Researcher: How does a nanobody grip a site where exposed backbone and nonpolar patches lie among positively charged side chains? The target is a DUF3168 domain-containing protein from Streptomyces, and both chains are numbered sequentially.

Target: MDGRVVALGTQATIISGTARSCGLGAIPLSTATPTGAALPYTVLYDLGQIPSGAPFGDPASEAAVLVQVTSYASTADIALATADKVRRAFLQRNAADTDWAFPITLTGYKVIGRESDREDGLGLSGSNYSYVQRFKLHVSTSS

Starting nanobody: EVQLVESGGGLVQAGGSLRLSCVASGITNPGHELAWYRQPPGNERDWVATIDGGQGFYADSVKGRFTVSRDNAKNTLYLQMNSLEPEDTATYYCWDYDHKIWGQGTLVTVSS

Computed backbone of the complex, before any changes:
């Protein structure tokens, strides 16, 4: 699995689902502006790929991708609300209940499943509140 | 029943300005979060700007050119778009986070 394609496509879904900035491994950096992201924002961490649960399957055809999304906010209430938007970005169904509300588009791959892995909950990161969530994506090479 | 109706789209020359409106009806909480998204032809729907608690949040591609605001008494969300570029051509949608609904959209075309 091309980890960069998965990370960038997942980041785009988080931005769309939360309507806030999302960094990749750090606070979002933009060549267009040095102002940094306004709170609340999220940071996506790629935690690695796990071959599919089929131990004899082709490991290049399917993988589970584990990602962490950390929400940062100036207050606990806003951190919790931001985390709810992240949860909805990954797991909310559309109004017709026919698909996910926010697509995850990965060029050359197909997301065949999504699930919550765990939530580490509310914490402090310096002077900001944080909320840590982990998700598992099931991804195949089917175009 | 909650409904969102966008208006103000049209054809404009590059460098021009437009102001979009989104009227929300059936809303009982005037402080709720509203956002603008856009869908360029043949592409996915992209986040543009959000207003929450009187604070505006912006995608990098529009920061400094677009301003989001609202009039809580009229339940109306606005998007002031300045210095428009051909890349801003899209159907613009209003989104209500609490009620999980989209408007029907308004088309903005920016000619070079």
């Amino acid at each position: 699995m091309d980890g960069r394609v998965v990370a960038l496509g997942t980041q785009a879904t988080i931005i769309s689902g939360t309507a806030r900035s999302c960094g990749l491994g750090a606070i979002p950096l933009s060549t267009a502006t040095p102002t940094g992201a306004a709170l609340p924002y999220t940071v996506l961490y790629d935690l690695g790929q796990i071959p599919s649960g089929a131990p004899f399957g082709d490991p290049a055809s399917e993988a589970a991708v584990l990602v962490q999304v950390t929400s940062y906010a100036s207050t606990a209430d806003i951190a919790l609300a931001t985390a709810d938007k992240v949860r909805r970005a990954f797991l909310q169904r559309n109004a017709a209940d026919t698909d996910w509300a926010f697509p995850i588009t990965l060029t050359g791959y197909k997301v065949i499943g999504r699930e919550s892995d765990r939530e580490d909950g509310l914490g402090l990161s310096g002077s900001n509140y944080s909320y840590v969530q982990r998700f598992k994506l099931h991804v195949s090479t089917s175009s | 029943e909650v409904q969102l109706v966008e208006s103000g789209g049209g054809l404009v020359q590059a460098g021009g300005s437009l102001r979009l409106s989104c009227v929300a009806s059936g809303i009982t909480n005037p402080g709720h979060e509203l956002a603008w998204y856009r869908q360029p032809p043949g592409n996915e729907r992209d986040w543009v700007a959000t207003i929450d608690g009187g604070q505006g949040f912006y995608a990098d591609s529009v920061k400094g050119r677009f301003t989001v605001s609202r009039d809580n008494a009229k339940n109306t969300l606005y998007l002031q778009m300045n210095s428009l570029e051909p890349e801003d051509t899209a159907t613009y949608y209003c989104w209500d986070y609490d009620h999980k609904i989209w408007g029907q959209g308004t088309l903005v075309t920016v000619s070079s």

Modeller: All structures and effects here are computed, with no experimental confirmation. Initially, binder E33 and D52 form salt bridges with target R20, and E33 also reaches target K85. Framework residues Y37 and W47 rest against the target stretch from I15 to R20. Each mutant is compared with the template, the best design so far.

Researcher: What does T50I/F57K/Y97F/K100L do? Binder T50 hydrogen-bonds to the target's A19 backbone, and Y97 to that of T18 and A19. F57 lies against target R20, A38 and P40, and K100 against Q92.

Modeller: It brings a large predicted loss, with no reliable pose. Lysine beside target R20 may be repelled, but no replacement is isolated.

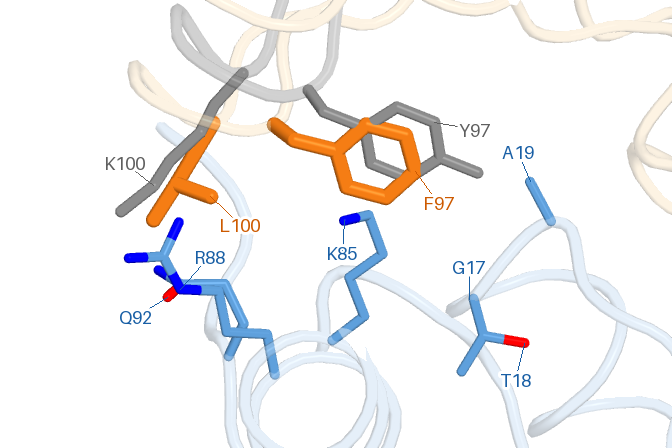
Y97F/K100L near target A19, R88 and Q92, with old side chains gray, new ones orange and target residues blue. In every panel, a dashed line is a polar contact in that particular model; the description keeps to bonds found in a majority of the models.

Researcher: And D52E/F57L/Y97F, which also changes the aspartate paired with target R20?

Modeller: The predicted effect is positive, and this becomes the template. E52 bridges both target R20 and K85, while E33 releases R20. L57 covers target R20 and P40, and F97 rests on T18, A19 and K85 without tyrosine's hydroxyl bonds. Glutamate's longer reach may help, though the credit is shared.

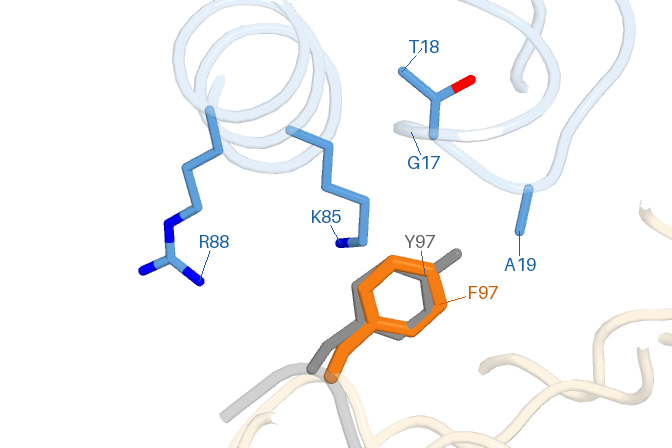
Y97F beside target T18, A19 and K85.

Researcher: Next is T50N/Y58F/F97Y. T50 bonds to target A19, Y58 grazes S21, and F97 has the packing just described.

Modeller: The predicted loss is large. No dependable pose emerges, so contacts cannot identify the cause.

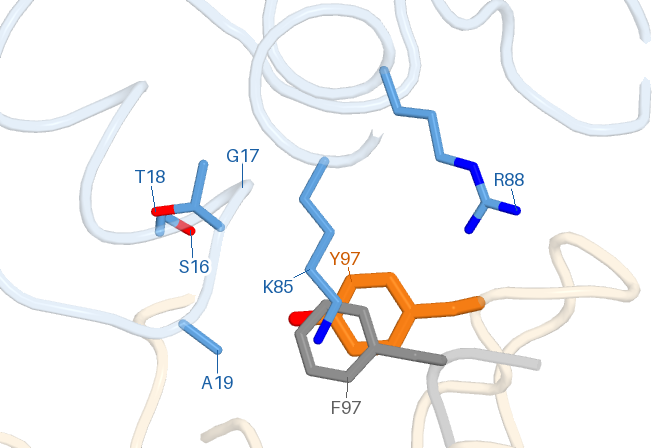
F97Y among target G17, T18, A19 and K85.

Researcher: What about E52T/Q55I/F97Y/K100Y? Besides E52's bridges and F97's packing, this alters Q55, bonded to the target's L39 backbone, and K100, against Q92.

Modeller: The predicted effect is negative. Y97 bonds to the target backbone from G17 to A19, Y100 touches Q92 and F102, and binder E33 regains target R20. However, T52 and I55 make no lasting contact, and their lost interactions probably outweigh the additions.

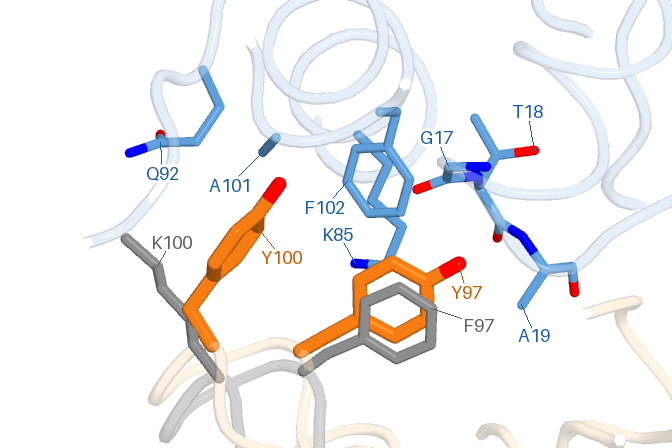
F97Y/K100Y near target T18, A19, Q92 and F102.

Researcher: T50I/L57D/F97G changes the threonine bonded to target A19, the leucine on R20 and P40, and the ring over T18, A19 and K85. How does it fare?

Modeller: It shows a large predicted loss and no trustworthy pose. Removing a hydroxyl and two hydrophobic side chains plausibly leaves too little to hold it.

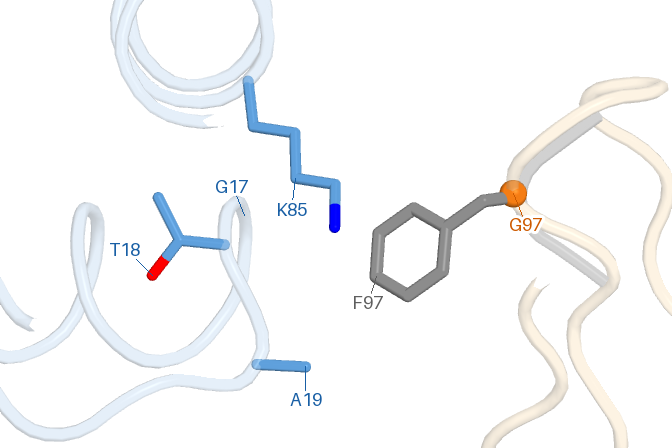
F97G beside target T18, A19 and K85.

Researcher: And G56T/L57E/F97W? G56 has no stable contact, while L57 and F97 cover those same patches.

Modeller: The predicted effect is strongly negative, and placement is uncertain. Glutamate may suit target P40 poorly, or tryptophan may be too bulky.

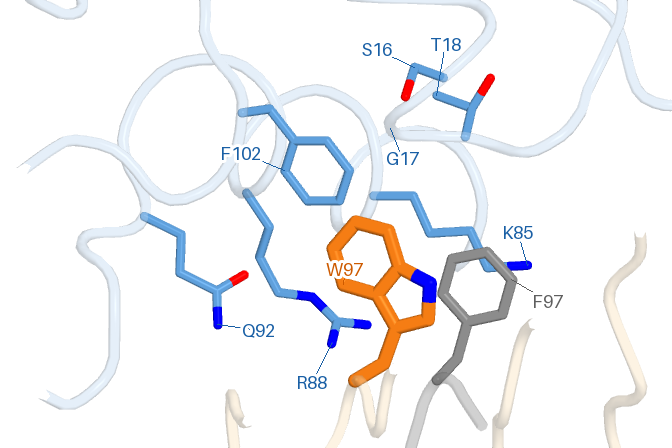
F97W near target T18, K85 and R88.

Researcher: What does E33D do alone? E33 forms a salt bridge with target K85.

Modeller: It gives a predicted gain and is carried forward. D33 keeps the bridge and also packs against that lysine. Being a methylene shorter, it probably holds the same charge in a snugger fit.

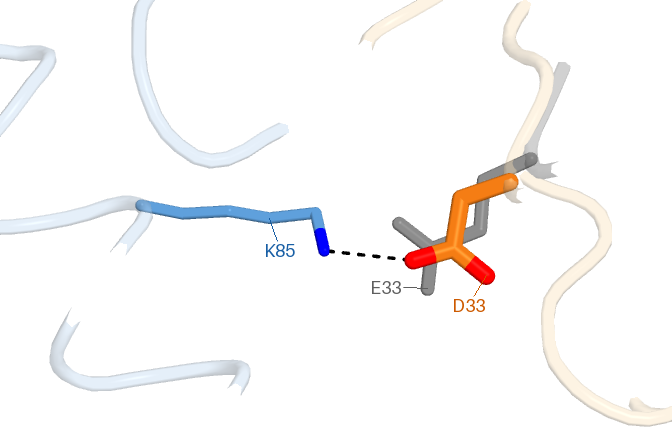
E33D beside target K85.

Researcher: Consider D33H/T50S/L57F/F97T. D33 pairs with target K85, T50 bonds to A19, L57 covers R20 and P40, and F97 lies over T18, A19 and K85.

Modeller: A large predicted loss follows, without a credible pose. Giving up both the acid and the ring beside target K85 could explain it, although the other replacements may contribute.

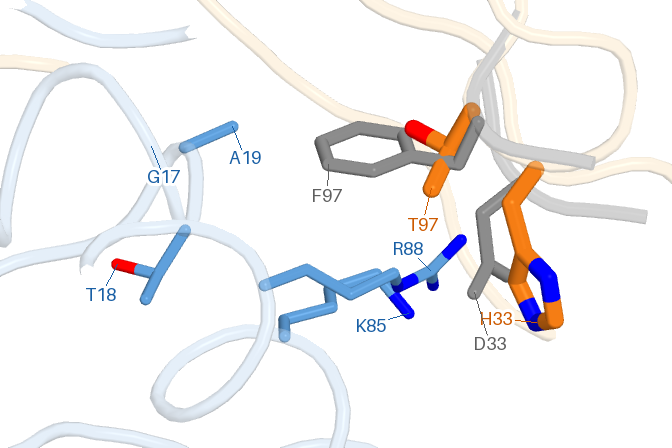
F97T/D33H laid onto the template's pose, near target T18, A19 and K85.

Researcher: What of T50D/L57A/Y58F, at the residues touching target A19, R20 and P40, and faintly S21?

Modeller: The predicted effect is heavily negative, with no settled pose. Aspartate normally cannot donate a hydrogen bond as threonine does, and alanine covers less than leucine. Either could matter.

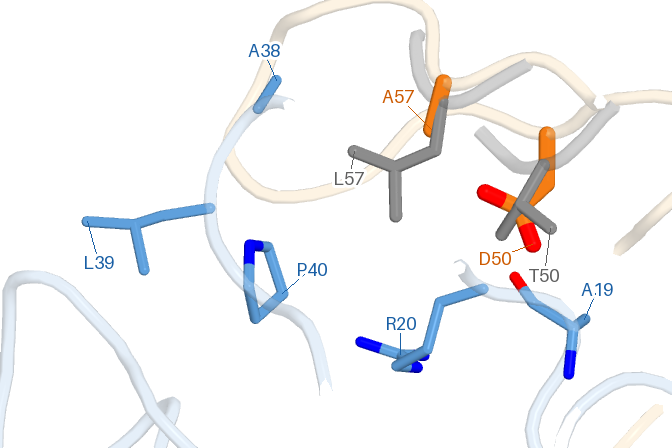
L57A/T50D laid onto the template's pose, near target A19, R20 and P40.

Researcher: And T50A alone, replacing the residue bonded to the target's A19 backbone?

Modeller: That is a predicted loss. A50 only brushes A19, and binder W47 loses its own bond to that backbone. A polar group here appears to help anchor the target loop.

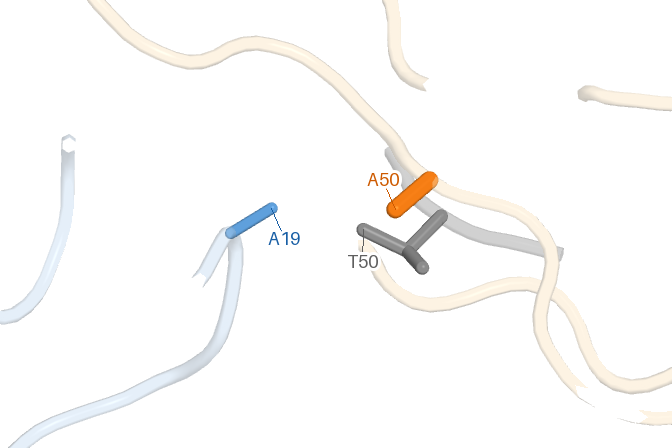
T50A beside target A19.

Researcher: What about L57F alone, where leucine lies against target R20 and P40?

Modeller: The predicted loss is large. F57 touches the same residues, but binder W47 and Q55 lose their backbone bonds, D33 loses its packing, and K100 approaches the like charge of target R88. The ring, accommodated in the starting design, seems to shift this template's whole interface.

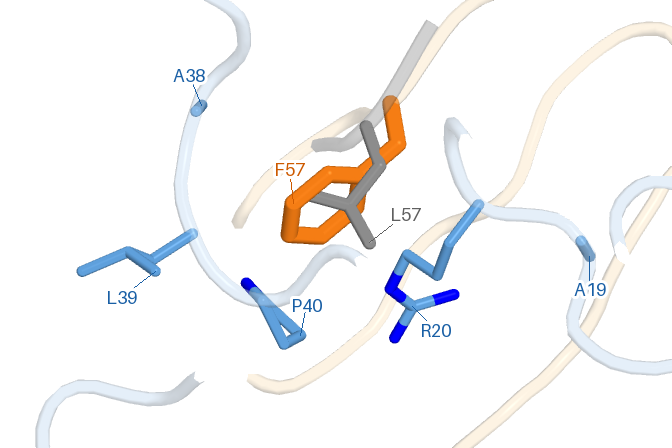
L57F near target R20, A38 and P40.

Researcher: Does G54D matter? G54 has no regular partner on the target.

Modeller: The predicted effect is neutral, so the template stays. D54 finds no partner either, presumably lying too far from the target's positive charges.

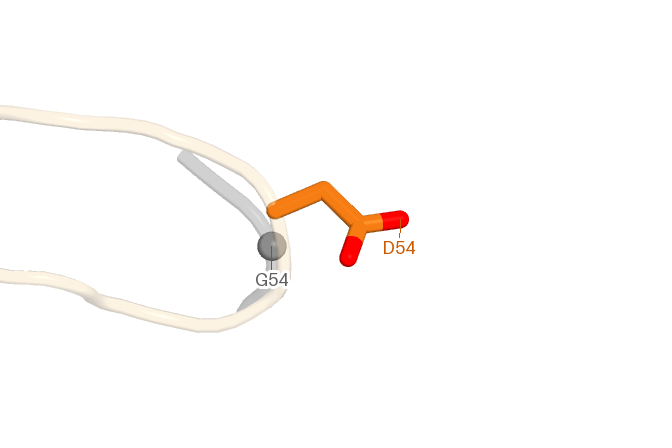
G54D, with no target residue close enough to draw.

Researcher: How about E52R/L57D/F97R? E52 bridges target R20 and K85, L57 covers R20 and P40, and F97 covers T18, A19 and K85.

Modeller: This produces a large predicted loss and no convincing pose. Arginines facing a positive surface probably repel it, and hydrophobic packing is sacrificed too.

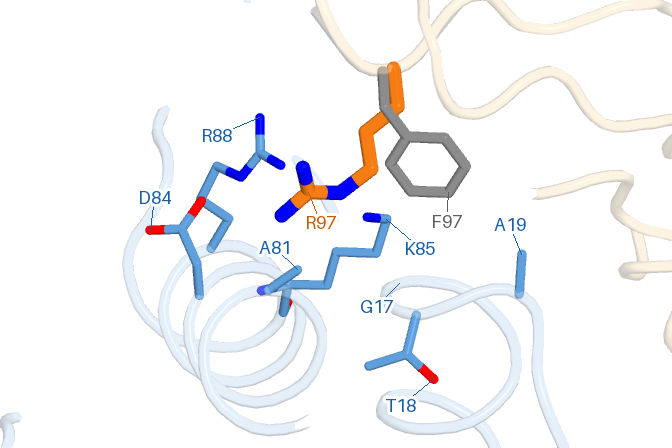
F97R laid onto the template's pose, near target A19, K85 and R88.

Researcher: And E52D/Q55G/K100Y, changing those bridges, the bond to target L39 and the contact with Q92?

Modeller: The predicted effect is negative. D52 reaches only target R20, G55 loses L39, and F97 loses a backbone bond to R88. Y100 bonds to target R88 and packs against it and Q92, apparently without compensating. Here the shorter acid may fall short of K85.

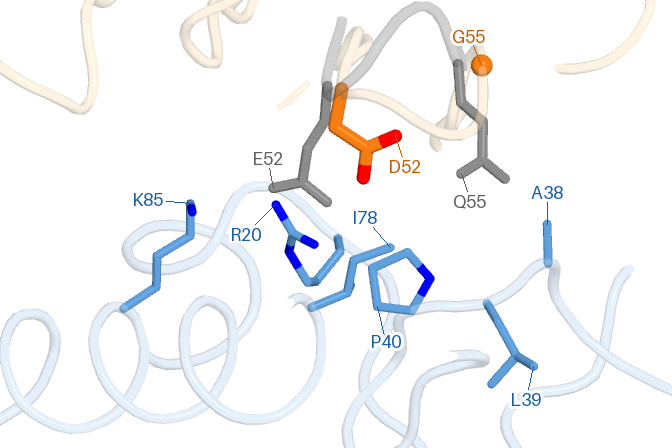
E52D/Q55G near target R20, L39 and K85.

Researcher: What does T50N/Q55N/H99R/K100Y do? T50 and Q55 bond to the backbone of target A19 and L39 respectively, H99 has no consistent contact, and K100 touches Q92.

Modeller: A predicted gain makes this the template. Y100 spreads across target R88, Q92, A101 and F102. N50 keeps the A19 bond and adds packing, although binder W47 loses its bond and D33 its packing. N55 and R99 have no stable partners. Tyrosine's broad contact may help, but it also appeared in losing mutants and is never isolated.

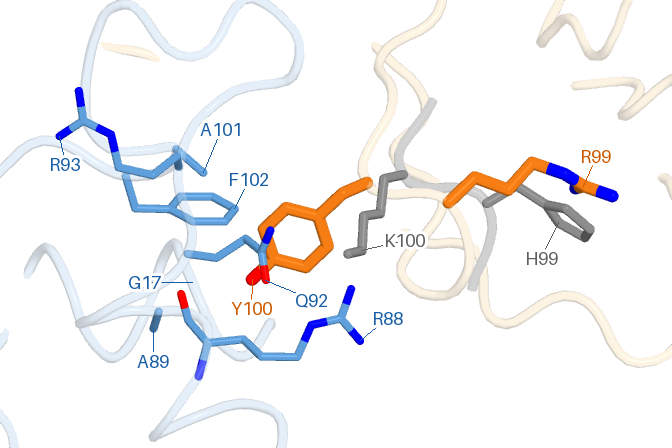
K100Y/H99R near target R88, Q92, A101 and F102.

Researcher: And P30F/H32G/N50T? P30 and H32 make no sustained contact, while N50 bonds to and rests on target A19.

Modeller: The predicted effect is positive, and these are carried forward. T50 keeps both interactions, and W47's bond and D33's packing return, while E52 and F97 lose contact with target P40 and G17 respectively. F30 and G32 have no steady partners. They might reshape CDR1, but contacts cannot apportion the gain.

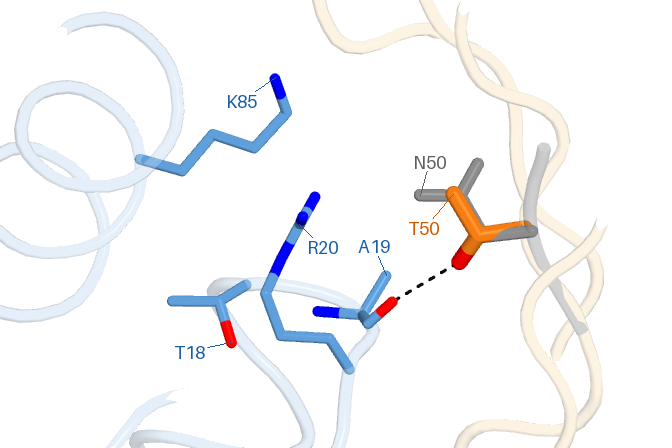
N50T beside target T18, A19 and R20.

Researcher: Which design is best overall?

Modeller: That mutant, with a confidently modelled interface and a large predicted gain over the start. It carries P30F/H32G/E33D/D52E/Q55N/F57L/Y97F/H99R/K100Y.

Final nanobody: EVQLVESGGGLVQAGGSLRLSCVASGITNFGGDLAWYRQPPGNERDWVATIEGGNGLYADSVKGRFTVSRDNAKNTLYLQMNSLEPEDTATYYCWDFDRYIWGQGTLVTVSS

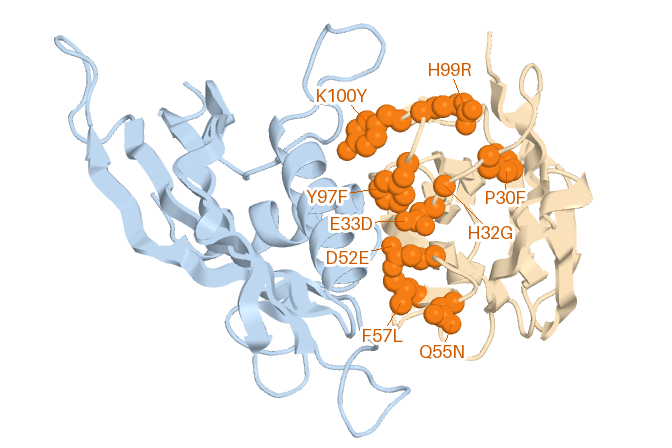
The final complex, with the target pale blue, the binder pale orange and side chains that differ from the start as orange spheres.

Researcher: What does this target want from a binder?

Modeller: The predictions favor acids of suitable length: D33 against target K85, and E52 spanning R20 and K85. They favor a small hydrogen-bond donor at binder position 50 for the A19 backbone, and leucine at 57 over R20 and P40. Less certainly, because they are never isolated, they favor F97 over target T18, A19 and K85, and Y100 across R88, Q92, A101 and F102.

The unchanged framework contributes too: Y37 and W47 hold the target stretch from I15 to R20, and W102 joins CDR3's W95 against target F102.

The predictions argue against alanine at 50 and phenylalanine at 57 in this setting. With weaker evidence from combined replacements, they also disfavor charges at 57, losing the ring at 97, and positive side chains facing target R20 and K85.